User: The target is PAG1 protein from Curionopolis virus, or possibly one domain of it: MKSLGDWLFQYSLDRSLFVTRMFESEEEFLDFYVDLYIACKSVNESIHVTVTRSLIDPFHVIFRIWQT

The starting binder is a nanobody: EVQLVESGGGLVQPGGSLRLSCAASGVTYYVPASGWFRQAPGKGREFVATHKSTRTGSRTNYADSVKGRFTISRDNAGNSVYLQMNSLRAEDTAVYYCLFLEFDFSSGFETYEYWGQGTQVTVSS

The two are predicted to dock like this:
Amino acid sequence: MKSLGDWLFQYSLDRSLFVTRMFESEEEFLDFYVDLYIACKSVNESIHVTVTRSLIDPFHVIFRIWQT
Amino acid sequence: EVQLVESGGGLVQPGGSLRLSCAASGVTYYVPASGWFRQAPGKGREFVATHKSTRTGSRTNYADSVKGRFTISRDNAGNSVYLQMNSLRAEDTAVYYCLFLEFDFSSGFETYEYWGQGTQVTVSS
Repeated sequence: MKSLGDWLFQYSLDRSLFVTRMFESEEEFLDFYVDLYIACKSVNESIHVTVTRSLIDPFHVIFRIWQT
Repeated sequence: EVQLVESGGGLVQPGGSLRLSCAASGVTYYVPASGWFRQAPGKGREFVATHKSTRTGSRTNYADSVKGRFTISRDNAGNSVYLQMNSLRAEDTAVYYCLFLEFDFSSGFETYEYWGQGTQVTVSS
């Protein structure tokens, strides 16, 4: 599993990135999402994080990192 | 819906101190994170400090340029976040914005970001 820093570095190269992760709990998801959001905004305020969750498996989460 | 009121900005001499406050009202859900960003004239908005509250405790993080001089804190009982700014320098001159992240666990993990209107900090001799 790539670290949060590795994902942000890849974003700086590609300008669009998808991150998929399975979580064991809502607490684990929240903790990860907050770190990701703050890291993205720390790079640039125009970077956004979009969350997509499966209705069948809500712990299978896709994050899209993108810039306006 | 959340409304943010920022205060504490102003004019100060180099080496001086200011304390910024940001009070949130209308918070309905959980707020795991808050922080401060700043924007100098002609530049993009840059990260200053964050405070993250989780079940396992709290963590703070700072931009390298402010470490050791700025301290973020949060009122445990209220929905306010503060930035104590010491040893101010001319390069700290900017509009400072507070940020609150609110999470709704009950409706599919909806997340909301709120930004303050900004408070001016000017460090000038």

What is the site like?

Expert: It is mostly helical. The target's L30, Y33, V34, Y37 and I38 offer hydrophobic surface beside acidic E26, E27, D31 and D35. The binder's CDR1 and CDR3 loops cover much of the hydrophobic part, CDR2 faces the acids, and the framework reaches target I38, K41 and E45. Numbering is sequential along each chain, with no antibody scheme. All structures and binding effects here are computed, not measured.

User: If T54S and T111V are made in the first round, is the binder stronger or weaker?

Expert: Stronger, as predicted, so both carry forward. In CDR3, V111 gives up threonine's hydrogen bond to target Y33 but still lies against it, suggesting that nonpolar contact suffices. In CDR2, S54 settles against target E27, which threonine only grazed. Either substitution could be responsible.

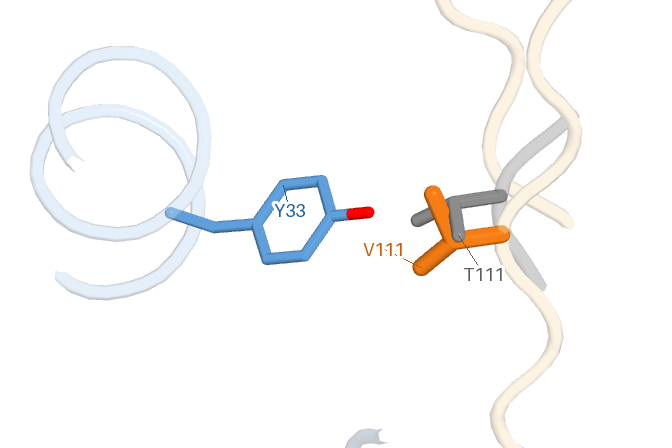
T111V beside target Y33, with the old side chain gray, the new one orange and target residues blue. These views use one predicted model apiece and draw its polar contacts as dashes; the discussion ignores those that don't recur across predictions.

User: How does A33L with S54D compare with the running best?

Expert: Its predicted affinity falls far short, and no reliable pose emerges. Binder A33 in CDR1 sat against target V34, where leucine may be too bulky. Aspartate at 54 could also repel target E27.

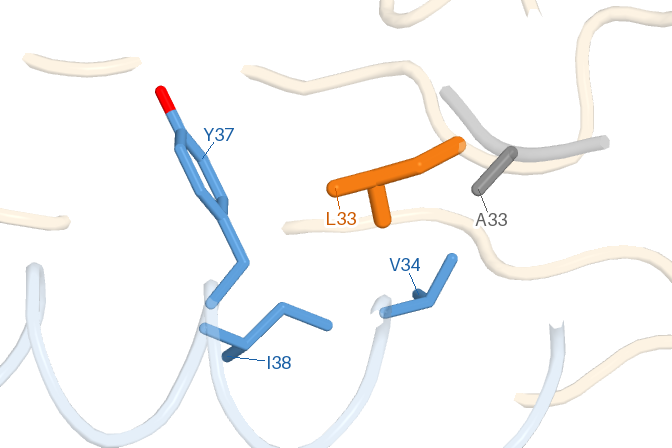
A33L with target V34, Y37 and I38.

User: Is F105N with E113L enhancing, neutral or detrimental?

Expert: Detrimental in the prediction, with the pose left uncertain. These CDR3 substitutions remove a ring lying on target E26 and L30 and a carboxylate beside target Y37. Either loss might matter.

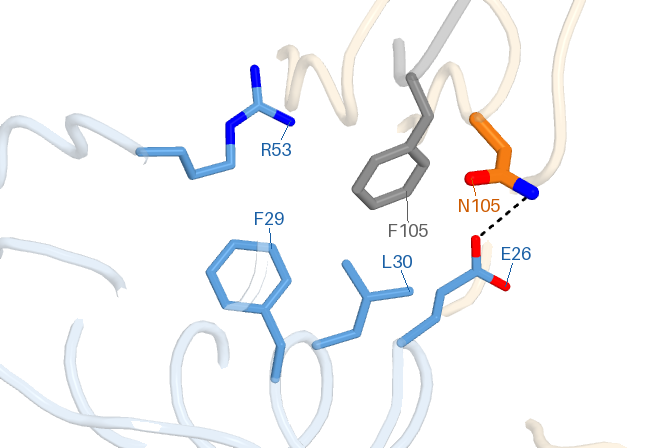
F105N with target E26, F29, L30 and R53.

User: Evaluate Y30L with L99F: better, worse or equivalent?

Expert: Equivalent in computed binding, so neither is kept. CDR1 position 30 loses its hold on target L30, while F99 in CDR3 extends from target Y37 to I38. The changes may offset each other, or both may matter little.

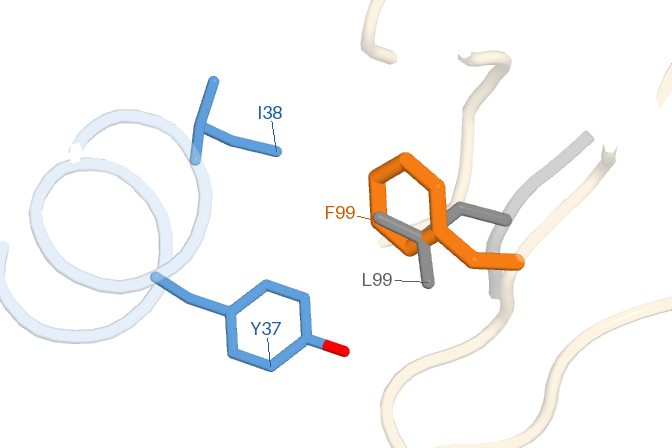
L99F with target Y37 and I38.

User: Would E113D make a stronger or weaker binder?

Expert: A stronger one by prediction, and it joins the running best. Glutamate rested against target Y37 in the preceding model, whereas aspartate also hydrogen-bonds to it. The shorter chain probably places the same charge more suitably for the tyrosine hydroxyl.

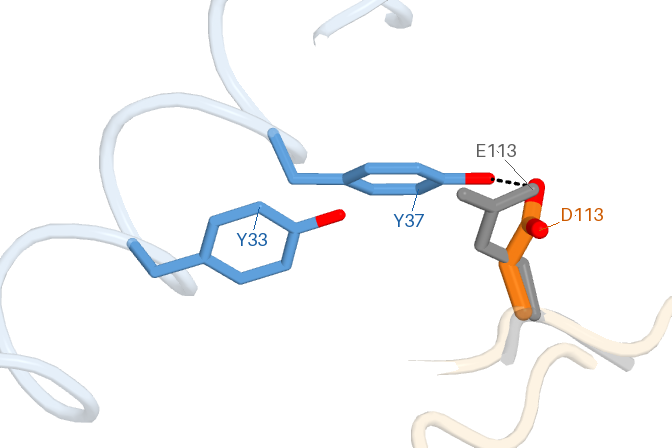
E113D with target Y33 and Y37.

User: How does F103L with V111L measure up?

Expert: It closely matches the running best in modelled affinity and is not adopted. In CDR3, L103 keeps target L30 but lets go of F29. L111 also leaves target F29, reaching V34 and Y37 and adding a backbone hydrogen bond to Y33. Contact seems to be redistributed without net benefit.

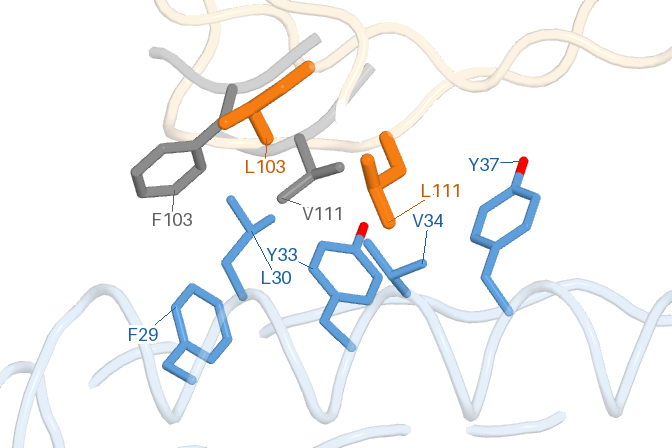
V111L and F103L with target F29, L30, Y33, V34 and Y37.

User: How would you classify R55K?

Expert: As neutral for predicted affinity, so arginine stays. In CDR2, lysine still lies against target E27 but lacks arginine's salt bridge and backbone hydrogen bond to it. Those bonds appear dispensable, at least while the positive charge remains.

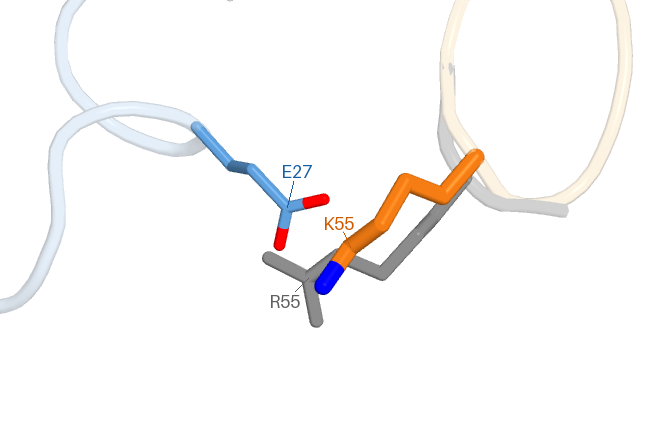
R55K beside target E27.

User: Is F103G better, worse or equivalent?

Expert: It is predicted to be worse. The binder's phenylalanine covered target F29 and L30, and glycine makes no lasting contact. The likely cost is lost hydrophobic burial, perhaps along with a floppier CDR3.

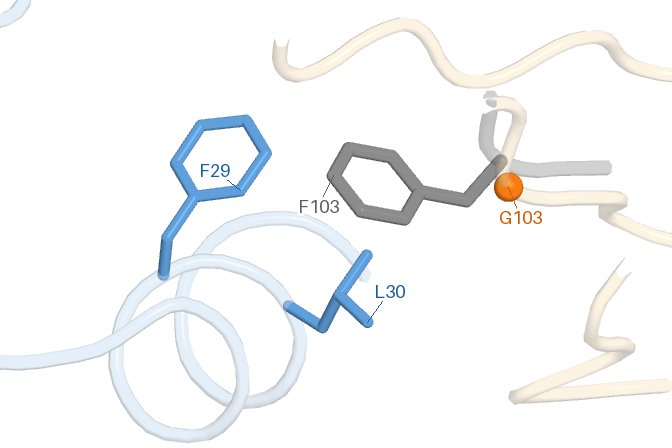
F103G with target F29 and L30.

User: Do Y30I and F109E strengthen or weaken binding?

Expert: They weaken it in the model. I30 only brushes target L30. In CDR3, F109 lay against target E26 and R53, whereas glutamate just skims Y33, V51 and R53. An acid near that arginine seems a poor replacement for a ring, though I30 may contribute.

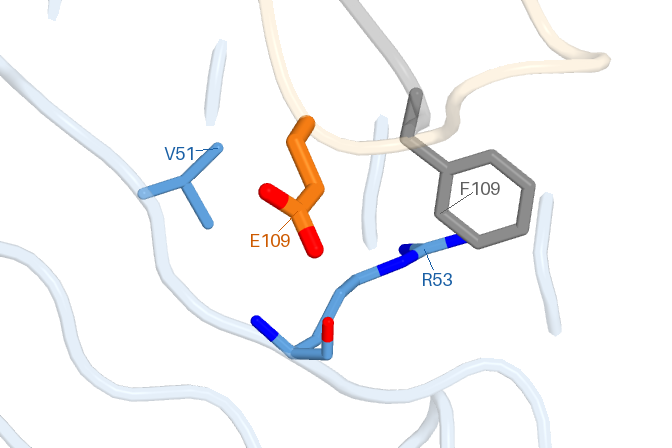
F109E with target V51 and R53, the old binder laid onto the new pose.

User: Where does L101V with F105L stand against the running best?

Expert: Far below it in predicted affinity, without a trustworthy pose. L101 in CDR3 rested on target V34 and Y37, and F105 on E26. Both replacements remain hydrophobic but are smaller, so reach or shape may be the problem.

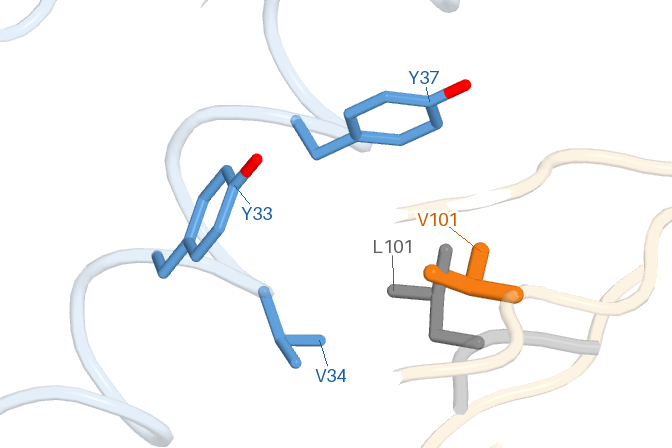
L101V with target Y33, V34 and Y37.

User: What class of effect do F103I and F109S have?

Expert: A strongly detrimental one, as computed, and the binder cannot be placed reliably. One ring covered target F29 and L30, the other E26 and R53. Losing both may leave that end of CDR3 unanchored.

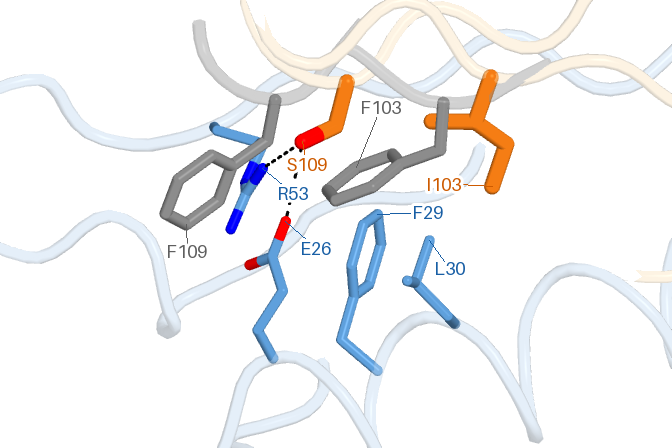
F109S and F103I with target E26, F29, L30 and R53.

User: Evaluate P32F with K52R.

Expert: A better binder by prediction, and the new running best. In CDR1, F32 keeps target L30 and trades V34 for Y33. In CDR2, K52 formed salt bridges with target D31 and D35. R52 pairs with E27 and D31 and hydrogen-bonds to the E27 backbone, while binder R59 picks up D35. Aromatic packing and arginine's broader bonding reach could both help.

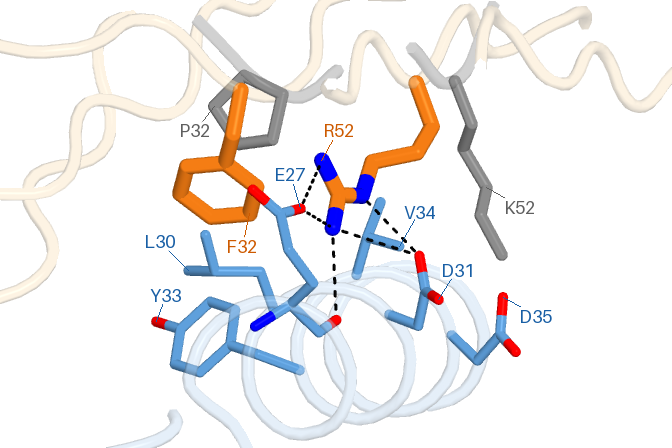
K52R and P32F with target E27, L30, D31, Y33, V34 and D35.

User: If F32L and D113E are made, is binding stronger or weaker?

Expert: Much weaker, the model predicts. Yet L32 still touches target L30 and Y33, adding V34, and E113 keeps the hydrogen bond to Y37. The substitution at 113 undoes an earlier gain, but the contacts do little to explain so large a drop.

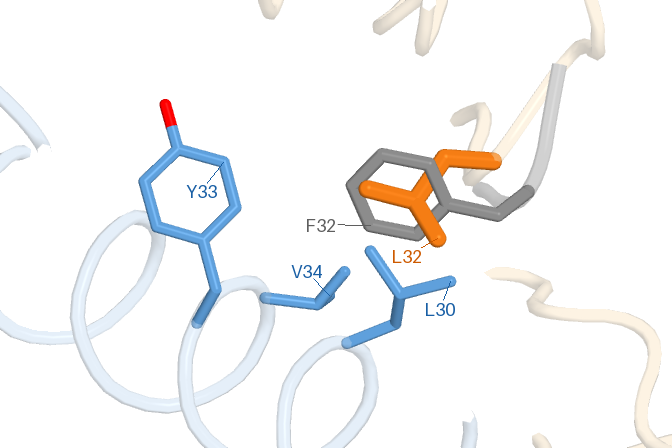
F32L with target L30, Y33 and V34.

User: How does F105S with F109W compare?

Expert: It outperforms the running best in predicted affinity and replaces it. F109 had been touching only target R53, while tryptophan spans E26, F29, R53, F59 and V61. Position 105 is marginal before and after. The larger ring plausibly drives the gain, though it is not tested alone. Binder R52 also shifts from target E27 back toward D35.

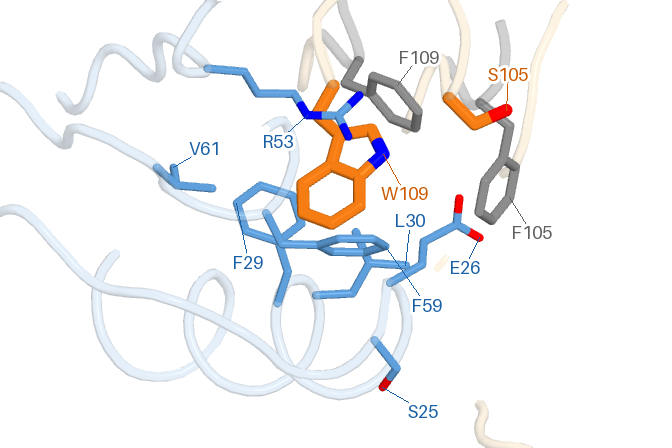
F109W and F105S with target S25, E26, F29, L30, R53, F59 and V61.

User: Classify F103V with V111W.

Expert: Strongly detrimental in the prediction. V103 loses the ring's contacts with target E26, F29 and L30. W111 adds target L30 and V51 to F29 and Y33, but binder W109 comes away from E26 and F29. The new bulk may displace its neighbor while valine leaves a gap.

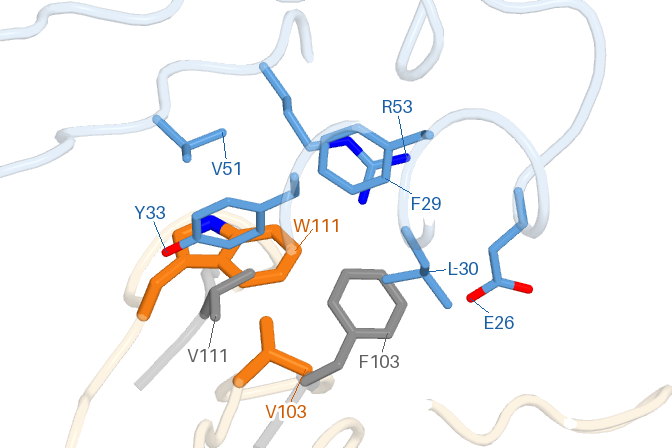
V111W and F103V with target E26, F29, L30, Y33, V51 and R53.

User: Is Y30R better, worse or equivalent?

Expert: Equivalent in modelled affinity, so tyrosine stays. Arginine exchanges packing on target L30 for a salt bridge with E27, and binder F32 loses target Y33. A new charge pair does not necessarily bring a net gain.

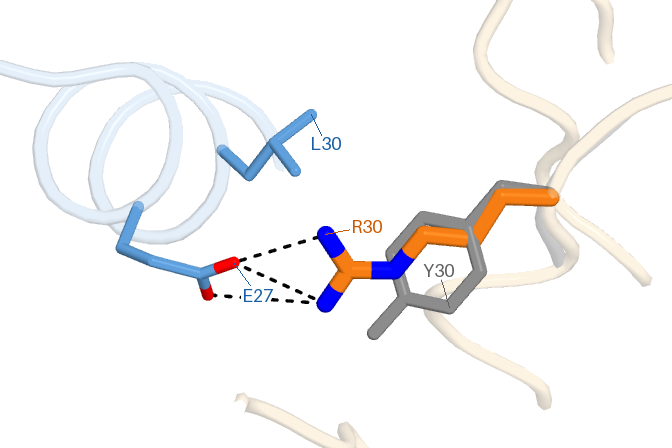
Y30R with target E27 and L30.

User: On this running best, would Y30L with L99F be stronger or weaker?

Expert: Neither, as predicted binding is again comparable, and the pair is left out. The binder's position 30 slips off target L30, and F99 touches only target Y37, just as leucine did. Both positions seem fairly tolerant.

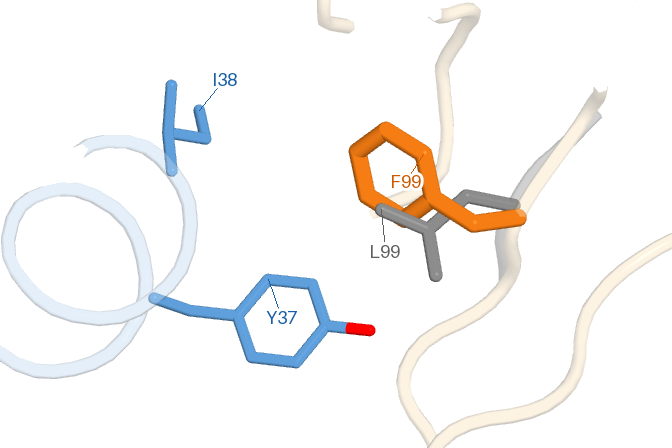
L99F with target Y37 and I38.

User: How does R59Y with W109K compare?

Expert: It falls short in computed affinity. CDR2 position 59 loses its salt bridge to target D31, as does binder R52. K109 retains only target R53, a like charge, and abandons the hydrophobic patch that tryptophan covered. Both losses could count.

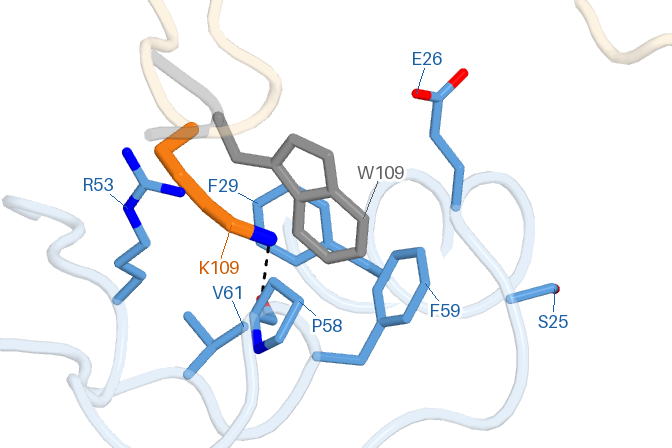
W109K with target S25, E26, F29, R53, P58, F59 and V61.

User: Is L101S enhancing, neutral or detrimental?

Expert: Strongly detrimental by prediction, with no dependable pose. The binder's leucine lay against target Y33 and Y37, and small, polar serine probably cannot fill that space. As a lone substitution, it points to 101 as an anchor.

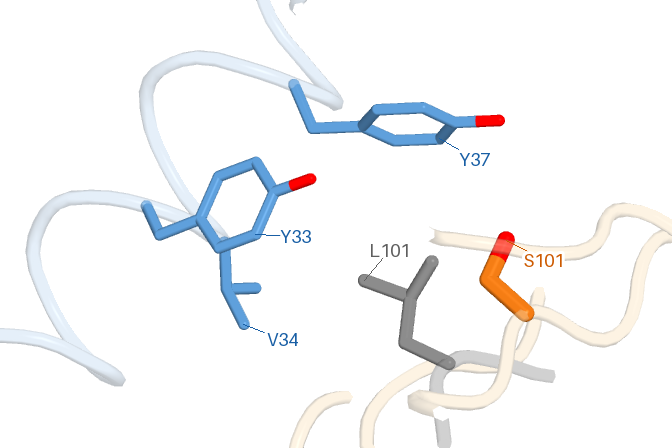
L101S with target Y33, V34 and Y37.

User: Which design is best overall?

Expert: The one carrying P32F, K52R, T54S, F105S, F109W, T111V and E113D. It is predicted to bind far better than the start, with moderate confidence in the modelled interface.

Its sequence is: EVQLVESGGGLVQPGGSLRLSCAASGVTYYVFASGWFRQAPGKGREFVATHRSSRTGSRTNYADSVKGRFTISRDNAGNSVYLQMNSLRAEDTAVYYCLFLEFDSSSGWEVYDYWGQGTQVTVSS

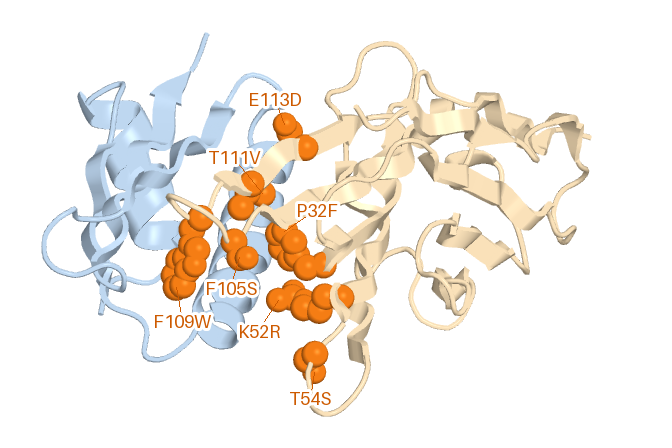
The whole final complex, with the target pale blue, the binder pale orange and side chains that differ from the start as orange spheres.

User: What does this target want from a binder?

Expert: The predictions favor hydrophobic coverage of the helix with positive charge alongside. Single substitutions support leucine at binder 101 against target Y33 and Y37, a sizeable hydrophobic residue at 103 over F29 and L30, and aspartate at 113 bonding to Y37.

Paired substitutions suggest, less firmly, tryptophan at binder 109 across target F29, R53, F59 and V61, phenylalanine at 32 on L30 and Y33, and a modest aliphatic residue at 111. Arginines at binder 52 and 59 complement the acidic patch around target D31. Binder 30, 55 and 99 tolerate some variation.

The predictions disfavor shrinking 101, putting glycine or valine at 103, and giving 109 a small or charged side chain. Leucine at binder 33, aspartate at 54 and tryptophan at 111 also call for caution, though each appears only alongside another substitution.